Mutating a minibinder against a LytTR domain protein

The target is an HTH LytTR-type domain-containing protein from Bacillota, and the sequence used here may be just one domain of it. The binding site spans the strands, loops and helices near its N-terminus, along with a few residues farther down the chain.

Target sequence: MKLLIDQSPDNEEVEIIIKCGLIDTELEKLIAQIRLYSFSVSARRDGKQYNISLSDIYYFESVDNRTFVYTRDEVYQCDLKLYELEEQLTKTNFVRISKSSILNIMVLESVRALLHGKMEAELSNGEKVVINRHYVDALKKKMKI

Starting binder, 79 residues: PPAARRRIVLSEPPPGLRLKLLSREELDELIAIVRAAARRFDARGIDVEIEIKDPGAPGRHRNVREDLDPEEARRRRAR

Computed backbone of the complex, before any changes:
């Protein structure tokens, strides 16, 4: 494997190119991780606008048709709806876990089964979130495939 | 197996997302992730090349050109 990184003021824009012969599940996982560092979401907090790296986002949550962005220690609000985020994050480590939430699987520490086909996930910051029955298969696919 | 290498371009974000500059910490984390993957891919004989060009913030300049042989990379970085 070769890695070529050129961070210089002479570059006008970000370019990320992967050259490969075989694309398998392991390479797809690597590409999804690269996307987490390459993309950001515009969000606001206390009247200020921020660009938040996907790699810093623990989960998104919709409350009363407003979308909140949770990092390790802070909460922001963005203008994207969950259905838009779900579509745009398809090739990343994010997965919808309920009607109201999208989780970054890279911050999962553990999961345990609950009654009625649900799961509980513990995140690296100590938070716990529930994966509803209808979303468990999608979570398992992202974690294993 | 395909005779030609594939080229995957990640530089076009989805409509609601933005490309971002890589911080020093993020770049170091990304390099660590790629190196961990390289060990798994080298054991399987998978040939992958990853190219990242980034304008950087003012006053930051970084150039890394490595064949990610773990032993060779470690020797270069130990300086």
């Amino acid at each position: 494997m070769k890695l070529l990184i050129d961070q210089s003021p002479d570059n006008e824009e970000v370019e990320i190119i992967i050259k490969c012969g075989l694309i398998d599940t392991e390479l797809e996982k690597l590409i999804a991780q690269i996307r987490l560092y390459s993309f950001s979401v515009s969000a606001r907090r206390d009247g200020k606008q921020y660009n938040i790296s996907l790699s810093d986002i623990y989960y998104f949550e919709s409350v009363d048709n407003r979308t909140f962005v949770y990092t390790r220690d802070e909460v922001y609000q963005c203008d994207l709806k969950l259905y838009e985020l779900e579509e745009q994050l398809t090739k990343t480590n994010f997965v919808r876990i309920s009607k109201s939430s999208i989780l970054n699987i890279m911050v999962l520490e553990s999961v345990r089964a609950l009654l009625h086909g649900k799961m509980e996930a513990e995140l690296s910051n100590g938070e716990k979130v529930v994966i509803n029955r209808h979303y468990v298969d999608a979570l398992k696919k992202k974690m294993k495939i | 197996p395909p005779a030609a290498r594939r080229r995957i371009v990640l530089s076009e974000p989805p409509p609601g997302l933005r490309l971002k500059l890589l911080s020093r910490e993020e770049l170091d984390e990304l390099i660590a992730i790629v190196r961990a993957a390289a060990r798994r891919f080298d054991a399987r004989g998978i040939d992958v090349e990853i190219e990242i060009k980034d304008p950087g913030a003012p006053g930051r300049h970084r150039n890394v050109r490595e064949d990610l042989d773990p032993e060779e990379a470690r020797r270069r970085r130990a300086r």

Each step makes one mutation in the parent, meaning the best binder so far, and compares the result with it. All structures and effects come from computation, and none has been confirmed by experiment.

Step 1. What does methionine in place of Ile31, in the binder's helix, do? Prediction: binding is essentially unchanged. Both side chains rest against the target's Leu3 and Ile5, so this nonpolar patch seems to accept a flexible chain as readily as a branched one. The starting design remains the parent.

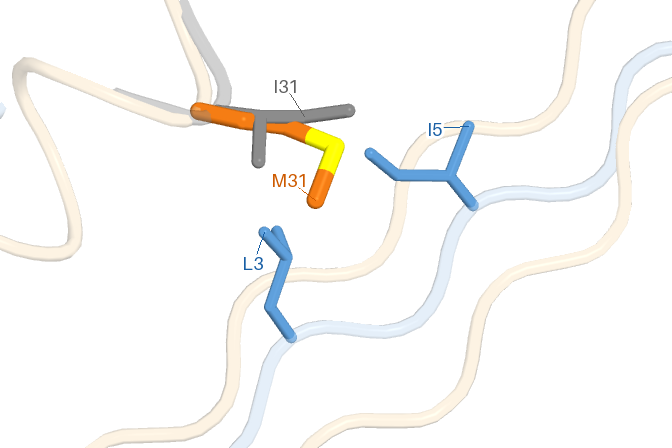
Methionine in place of Ile31 beside the target's Leu3 and Ile5, with the old side chain gray, the new one orange and target residues blue. Here and below, any dashes link polar atoms that lie close in one sampled model; only those that persist from model to model count as bonds in the text.

Step 2. How does glutamine in place of Arg18, in a binder loop, fare? Prediction: the effect is neutral. Glutamine keeps the main-chain pairing with the target's Ser40, though a second hydrogen bond to that serine goes, as does one from binder Gly16 to the target's Gln88. Those bonds and the arginine's charge appear dispensable. The parent stays.

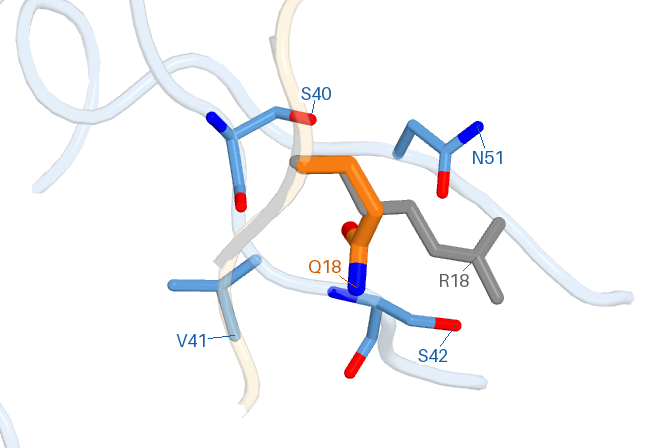
Glutamine in place of Arg18, with the target's Ser40, Val41, Ser42 and Asn51.

Step 3. What follows from arginine in place of Ile46, in the loop after the binder's helix? Prediction: binding is improved. Isoleucine only grazes the target's Asp24. Arginine forms a salt bridge with it, hydrogen-bonds to the backbone of the target's Leu22 and pairs through its own backbone with the target's Met1. A long, positive side chain probably suits this acidic, polar spot better, although contacts also shift elsewhere. This design becomes the parent.

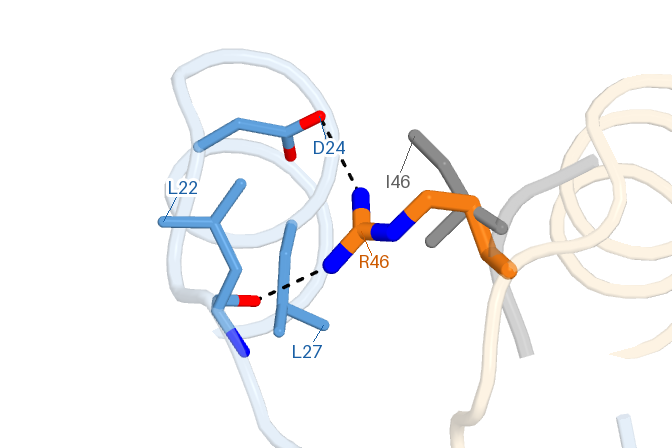
Arginine in place of Ile46, with the target's Leu22, Asp24 and Leu27.

Step 4. What about alanine in place of Ser11, in a binder loop? Prediction: binding stays about level. Serine lies against the target's Glu15, whereas alanine merely brushes Glu15 and Val14. The hydroxyl seems to contribute little, and the mutation is not kept.

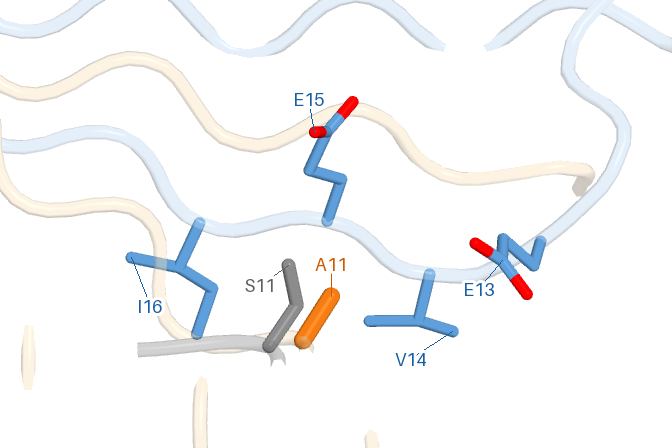
Alanine in place of Ser11, near the target's Glu13, Val14, Glu15 and Ile16.

Step 5. How does the binder respond to lysine in place of its loop residue Leu19? Prediction: the effect is positive. Leucine sits against the target's Ser38 and Phe39. Lysine instead makes a salt bridge with the target's Glu13 and a hydrogen bond to the backbone of Val14, while binder Lys20 gains contact with Phe39. Pairing with the acidic loop plausibly outweighs the leucine's packing. The new parent carries both Lys19 and Arg46.

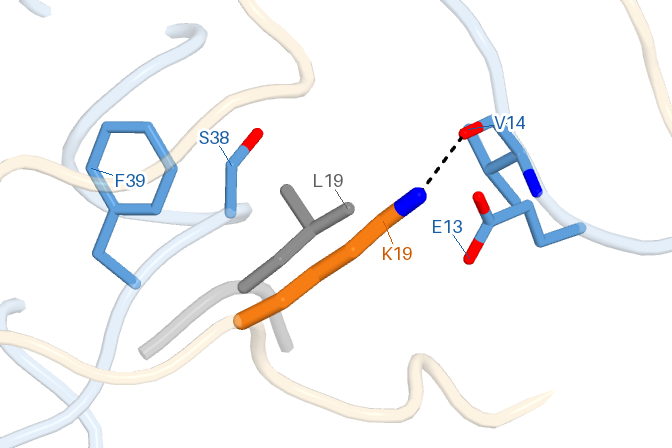
Lysine in place of Leu19, with the target's Glu13, Val14, Ser38 and Phe39.

Step 6. What happens with proline in place of Val48, in the binder's second strand? Prediction: binding is reduced. Proline retains contact with the target's Met1 and a backbone bond to Lys2, and also reaches Leu27. Among other shifts, binder Arg40 loses its salt bridge with the target's Glu26. The local contacts do not explain the decline, but proline's rigid ring and missing amide hydrogen may fit poorly in a paired strand. Valine stays.

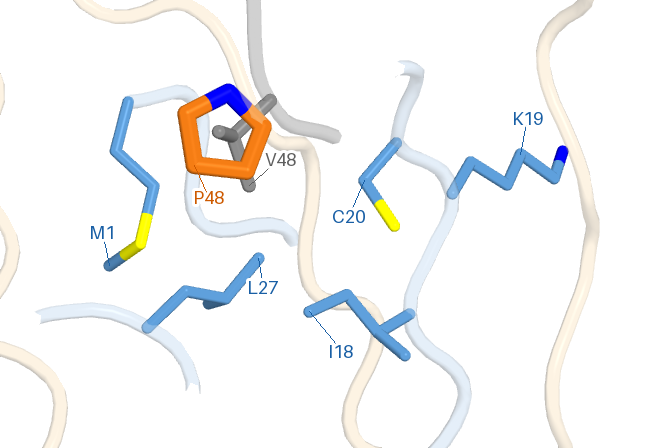
Proline in place of Val48, with the target's Met1, Ile18, Lys19, Cys20 and Leu27.

Step 7. What comes of proline in place of Gly16, in a binder loop? Prediction: the effect is negative. Glycine's backbone hydrogen-bonds to the target's Gln88. Proline leans on Gln88 and Leu80 instead, and binder Pro15 takes up a bond to Gln88, so lost bonding is an unlikely explanation. The loop may need glycine's freedom to bend, and binder Glu12 also ends up near the like-charged Glu13 of the target. Glycine is retained.

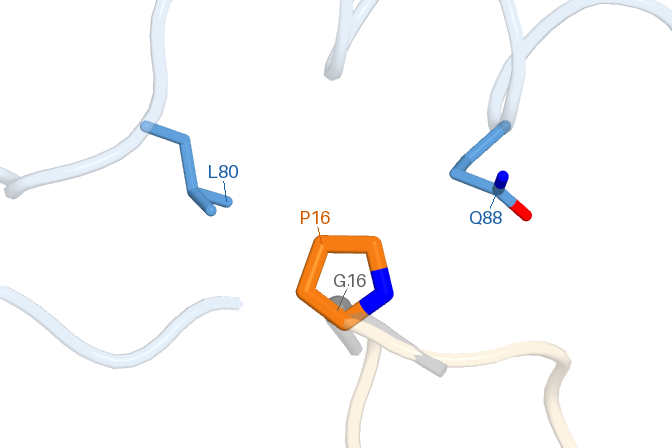
Proline in place of Gly16, beside the target's Leu80 and Gln88.

Step 8. What is the effect of valine in place of Arg5, in the binder's opening loop? Prediction: binding is much the same. Arginine lies along the target's Lys19 and Cys20 and hydrogen-bonds to the backbone of that lysine. The shorter valine hardly reaches either, suggesting that these contacts carry little weight. The parent is kept.

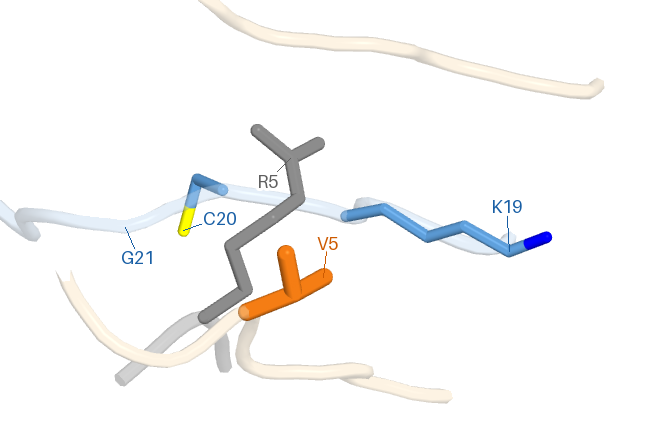
Valine in place of Arg5, near the target's Lys19, Cys20 and Gly21.

Step 9. How does isoleucine in place of Asp67, in a loop toward the binder's C-terminus, turn out? Prediction: there is no clear effect. Aspartate just skims the target's Leu3 and Ile5, while isoleucine settles against Leu4. The nonpolar match looks reasonable, but may be too peripheral to matter. Aspartate stays.

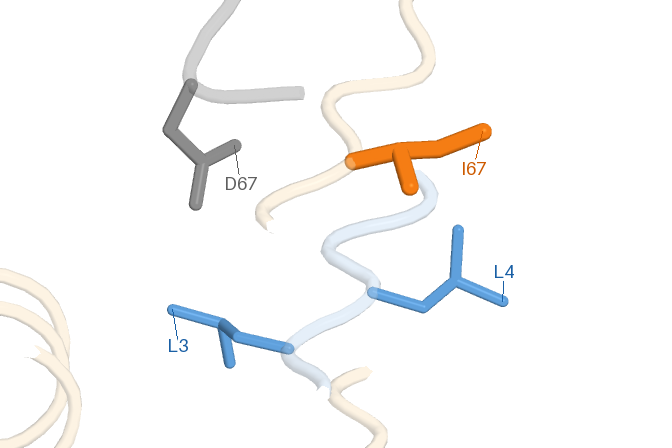
Isoleucine in place of Asp67 by the target's Leu3 and Leu4, with the old binder laid onto the new pose.

Step 10. What does proline in place of Lys53, in the binder's second strand, do? Prediction: binding is reduced. Lysine contacts the target's Asn11 and Glu15, forming both a backbone bond and a salt bridge with Glu15. Proline loses the salt bridge, keeps the rest and adds contact with the target's Ile17. Nearby, binder Ile50 comes off the target's Ile18, and binder Asp54 loses a hydrogen bond to the target's Gln7, hinting that the ring disturbs the strand. The mutation is dropped.

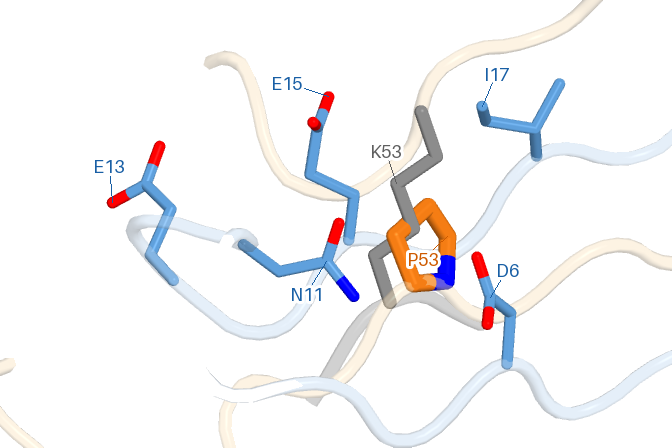
Proline in place of Lys53, with the target's Asp6, Asn11, Glu13, Glu15 and Ile17.

Step 11. What about arginine in place of Lys20, in a binder loop? Prediction: binding is about unchanged. Both residues pair with the backbone of the target's Ser38 and touch Phe39 and Ser53. Arginine trades a hydrogen bond to Ser53 for one to the backbone of the target's Tyr37 and adds packing on Ser38 and Ser40, apparently an even exchange. Lysine remains.

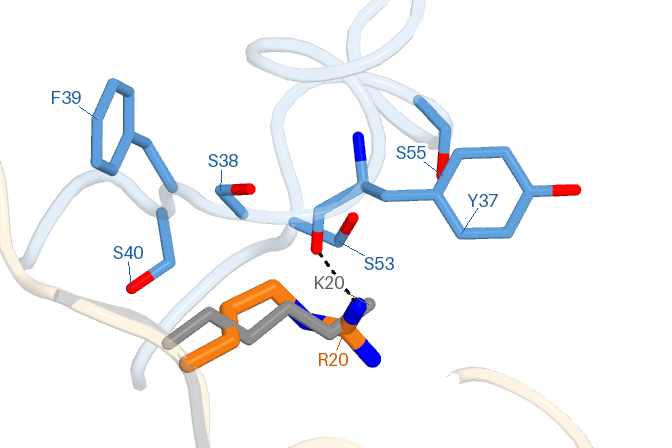
Arginine in place of Lys20, among the target's Tyr37, Ser38, Phe39, Ser40, Ser53 and Ser55.

Step 12. What results from threonine in place of Gly56, in the loop after the binder's second strand? Prediction: the effect is negligible. Glycine makes only glancing contact with the target's Gln7 and Ser8, and threonine does likewise while also brushing Pro9. There seems to be room for a side chain but little for it to grip. The parent stands.

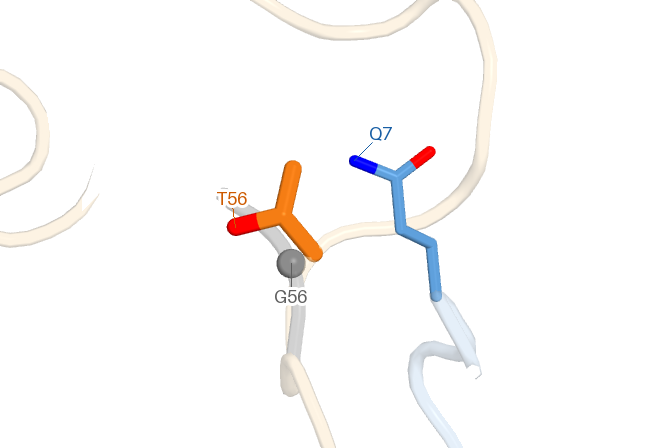
Threonine in place of Gly56, near the target's Gln7.

Step 13. How does threonine in place of the binder's strand residue Lys53 compare? Prediction: binding holds roughly steady. Threonine keeps the contacts with the target's Asn11 and Glu15, including the backbone bond, but gives up the salt bridge. Proline loses that same bridge in step 10, and in both variants binder Glu51 gains one with the target's Lys19. Proline's penalty therefore probably comes from backbone geometry, since threonine is well suited to strands. Lysine is retained.

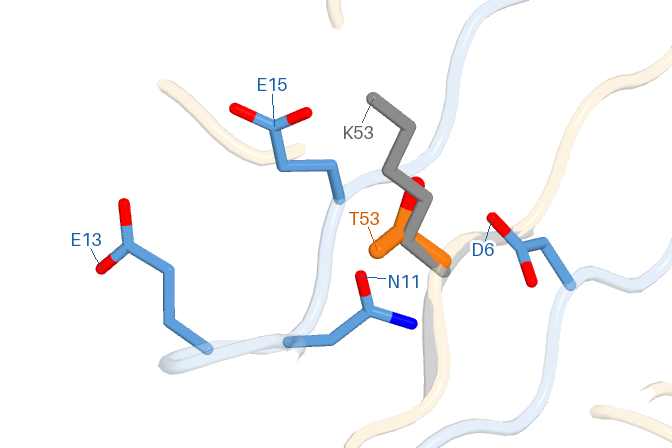
Threonine in place of Lys53, with the target's Asp6, Asn11, Glu13 and Glu15.

Step 14. What happens with arginine in place of the binder's loop residue Lys19? Prediction: binding is effectively unchanged. Arginine preserves the salt bridge with the target's Glu13 and packs against it, but lacks lysine's hydrogen bond to the Val14 backbone. Taken with step 5, this points to the charge pair as the useful feature. The parent keeps lysine.

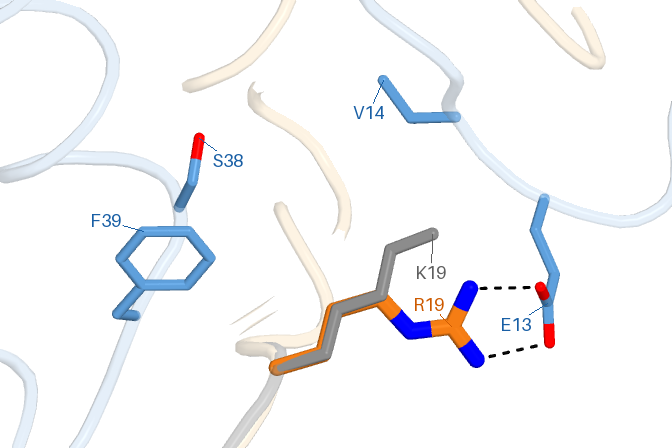
Arginine in place of Lys19, with the target's Glu13, Val14, Ser38 and Phe39.

Step 15. What follows from proline in place of Ala38, in the binder's helix? Prediction: the effect is negative. Alanine fits against the target's Met1 and Leu3, but proline touches only Met1. Along the same helix, Phe41 loses the target's Met1 and Glu29 loses its hydrogen bond to the target's Tyr37. Proline cannot donate a helical hydrogen bond, so it probably distorts this binding face. Alanine stays.

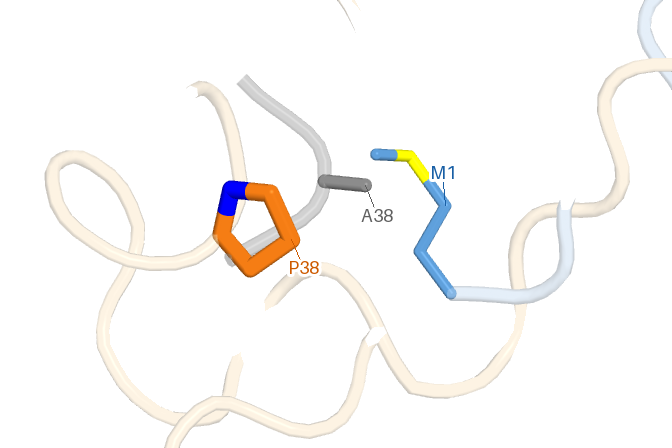
Proline in place of Ala38 beside the target's Met1, with the old binder laid onto the new pose.

Step 16. How does leucine in place of Glu29, in the binder's helix, fare? Prediction: binding is little changed. Glutamate rests on the target's Tyr37 and hydrogen-bonds to it. Leucine makes no lasting contact with the target, and binder Leu22 and Leu30 also leave the tyrosine. These contacts seem to matter less than their appearance suggests. The mutation is not carried forward.

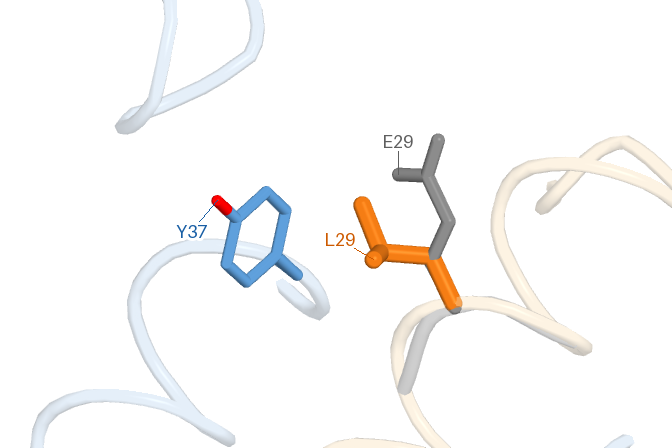
Leucine in place of Glu29, near the target's Tyr37.

The best design overall is the one from step 5, with arginine in place of Ile46 and lysine in place of Leu19. Its predicted binding is greatly improved over the start, and its interface is modelled with confidence.

Final binder: PPAARRRIVLSEPPPGLRKKLLSREELDELIAIVRAAARRFDARGRDVEIEIKDPGAPGRHRNVREDLDPEEARRRRAR

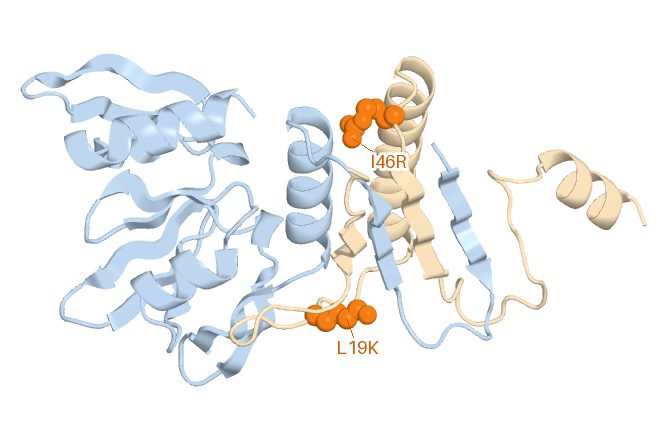
The whole final complex, with the target pale blue, the binder pale orange and the side chains that differ from the start as orange spheres.

What does this target want from a binder? The predictions favor an interface built on backbone pairing and nonpolar packing. Binder residues 48 to 54 pair with the target's Lys2 to Ser8 and Glu15 to Lys19, while binder Arg6, Ile8 and Leu10 pair with the target's Cys20, Ile18 and Ile16. Binder Leu10, Ile50 and Ile52 supply bulky nonpolar side chains, and the helix presents Leu30, Val34, Ala38 and Phe41. Of these nonpolar positions only 38 is tested, so the others' roles are inferred from the model.

The predicted gains come from positive side chains that reach acidic target loops: arginine at binder position 46 for the target's Asp24, and lysine or arginine at 19 for the target's Glu13. Not every polar contact counts, since binder positions 5, 18, 29 and 53 can each give one up with little predicted change. The predictions favor keeping glycine at binder position 16 and avoiding proline there, in the helix at 38 and in the strand at 48 and 53.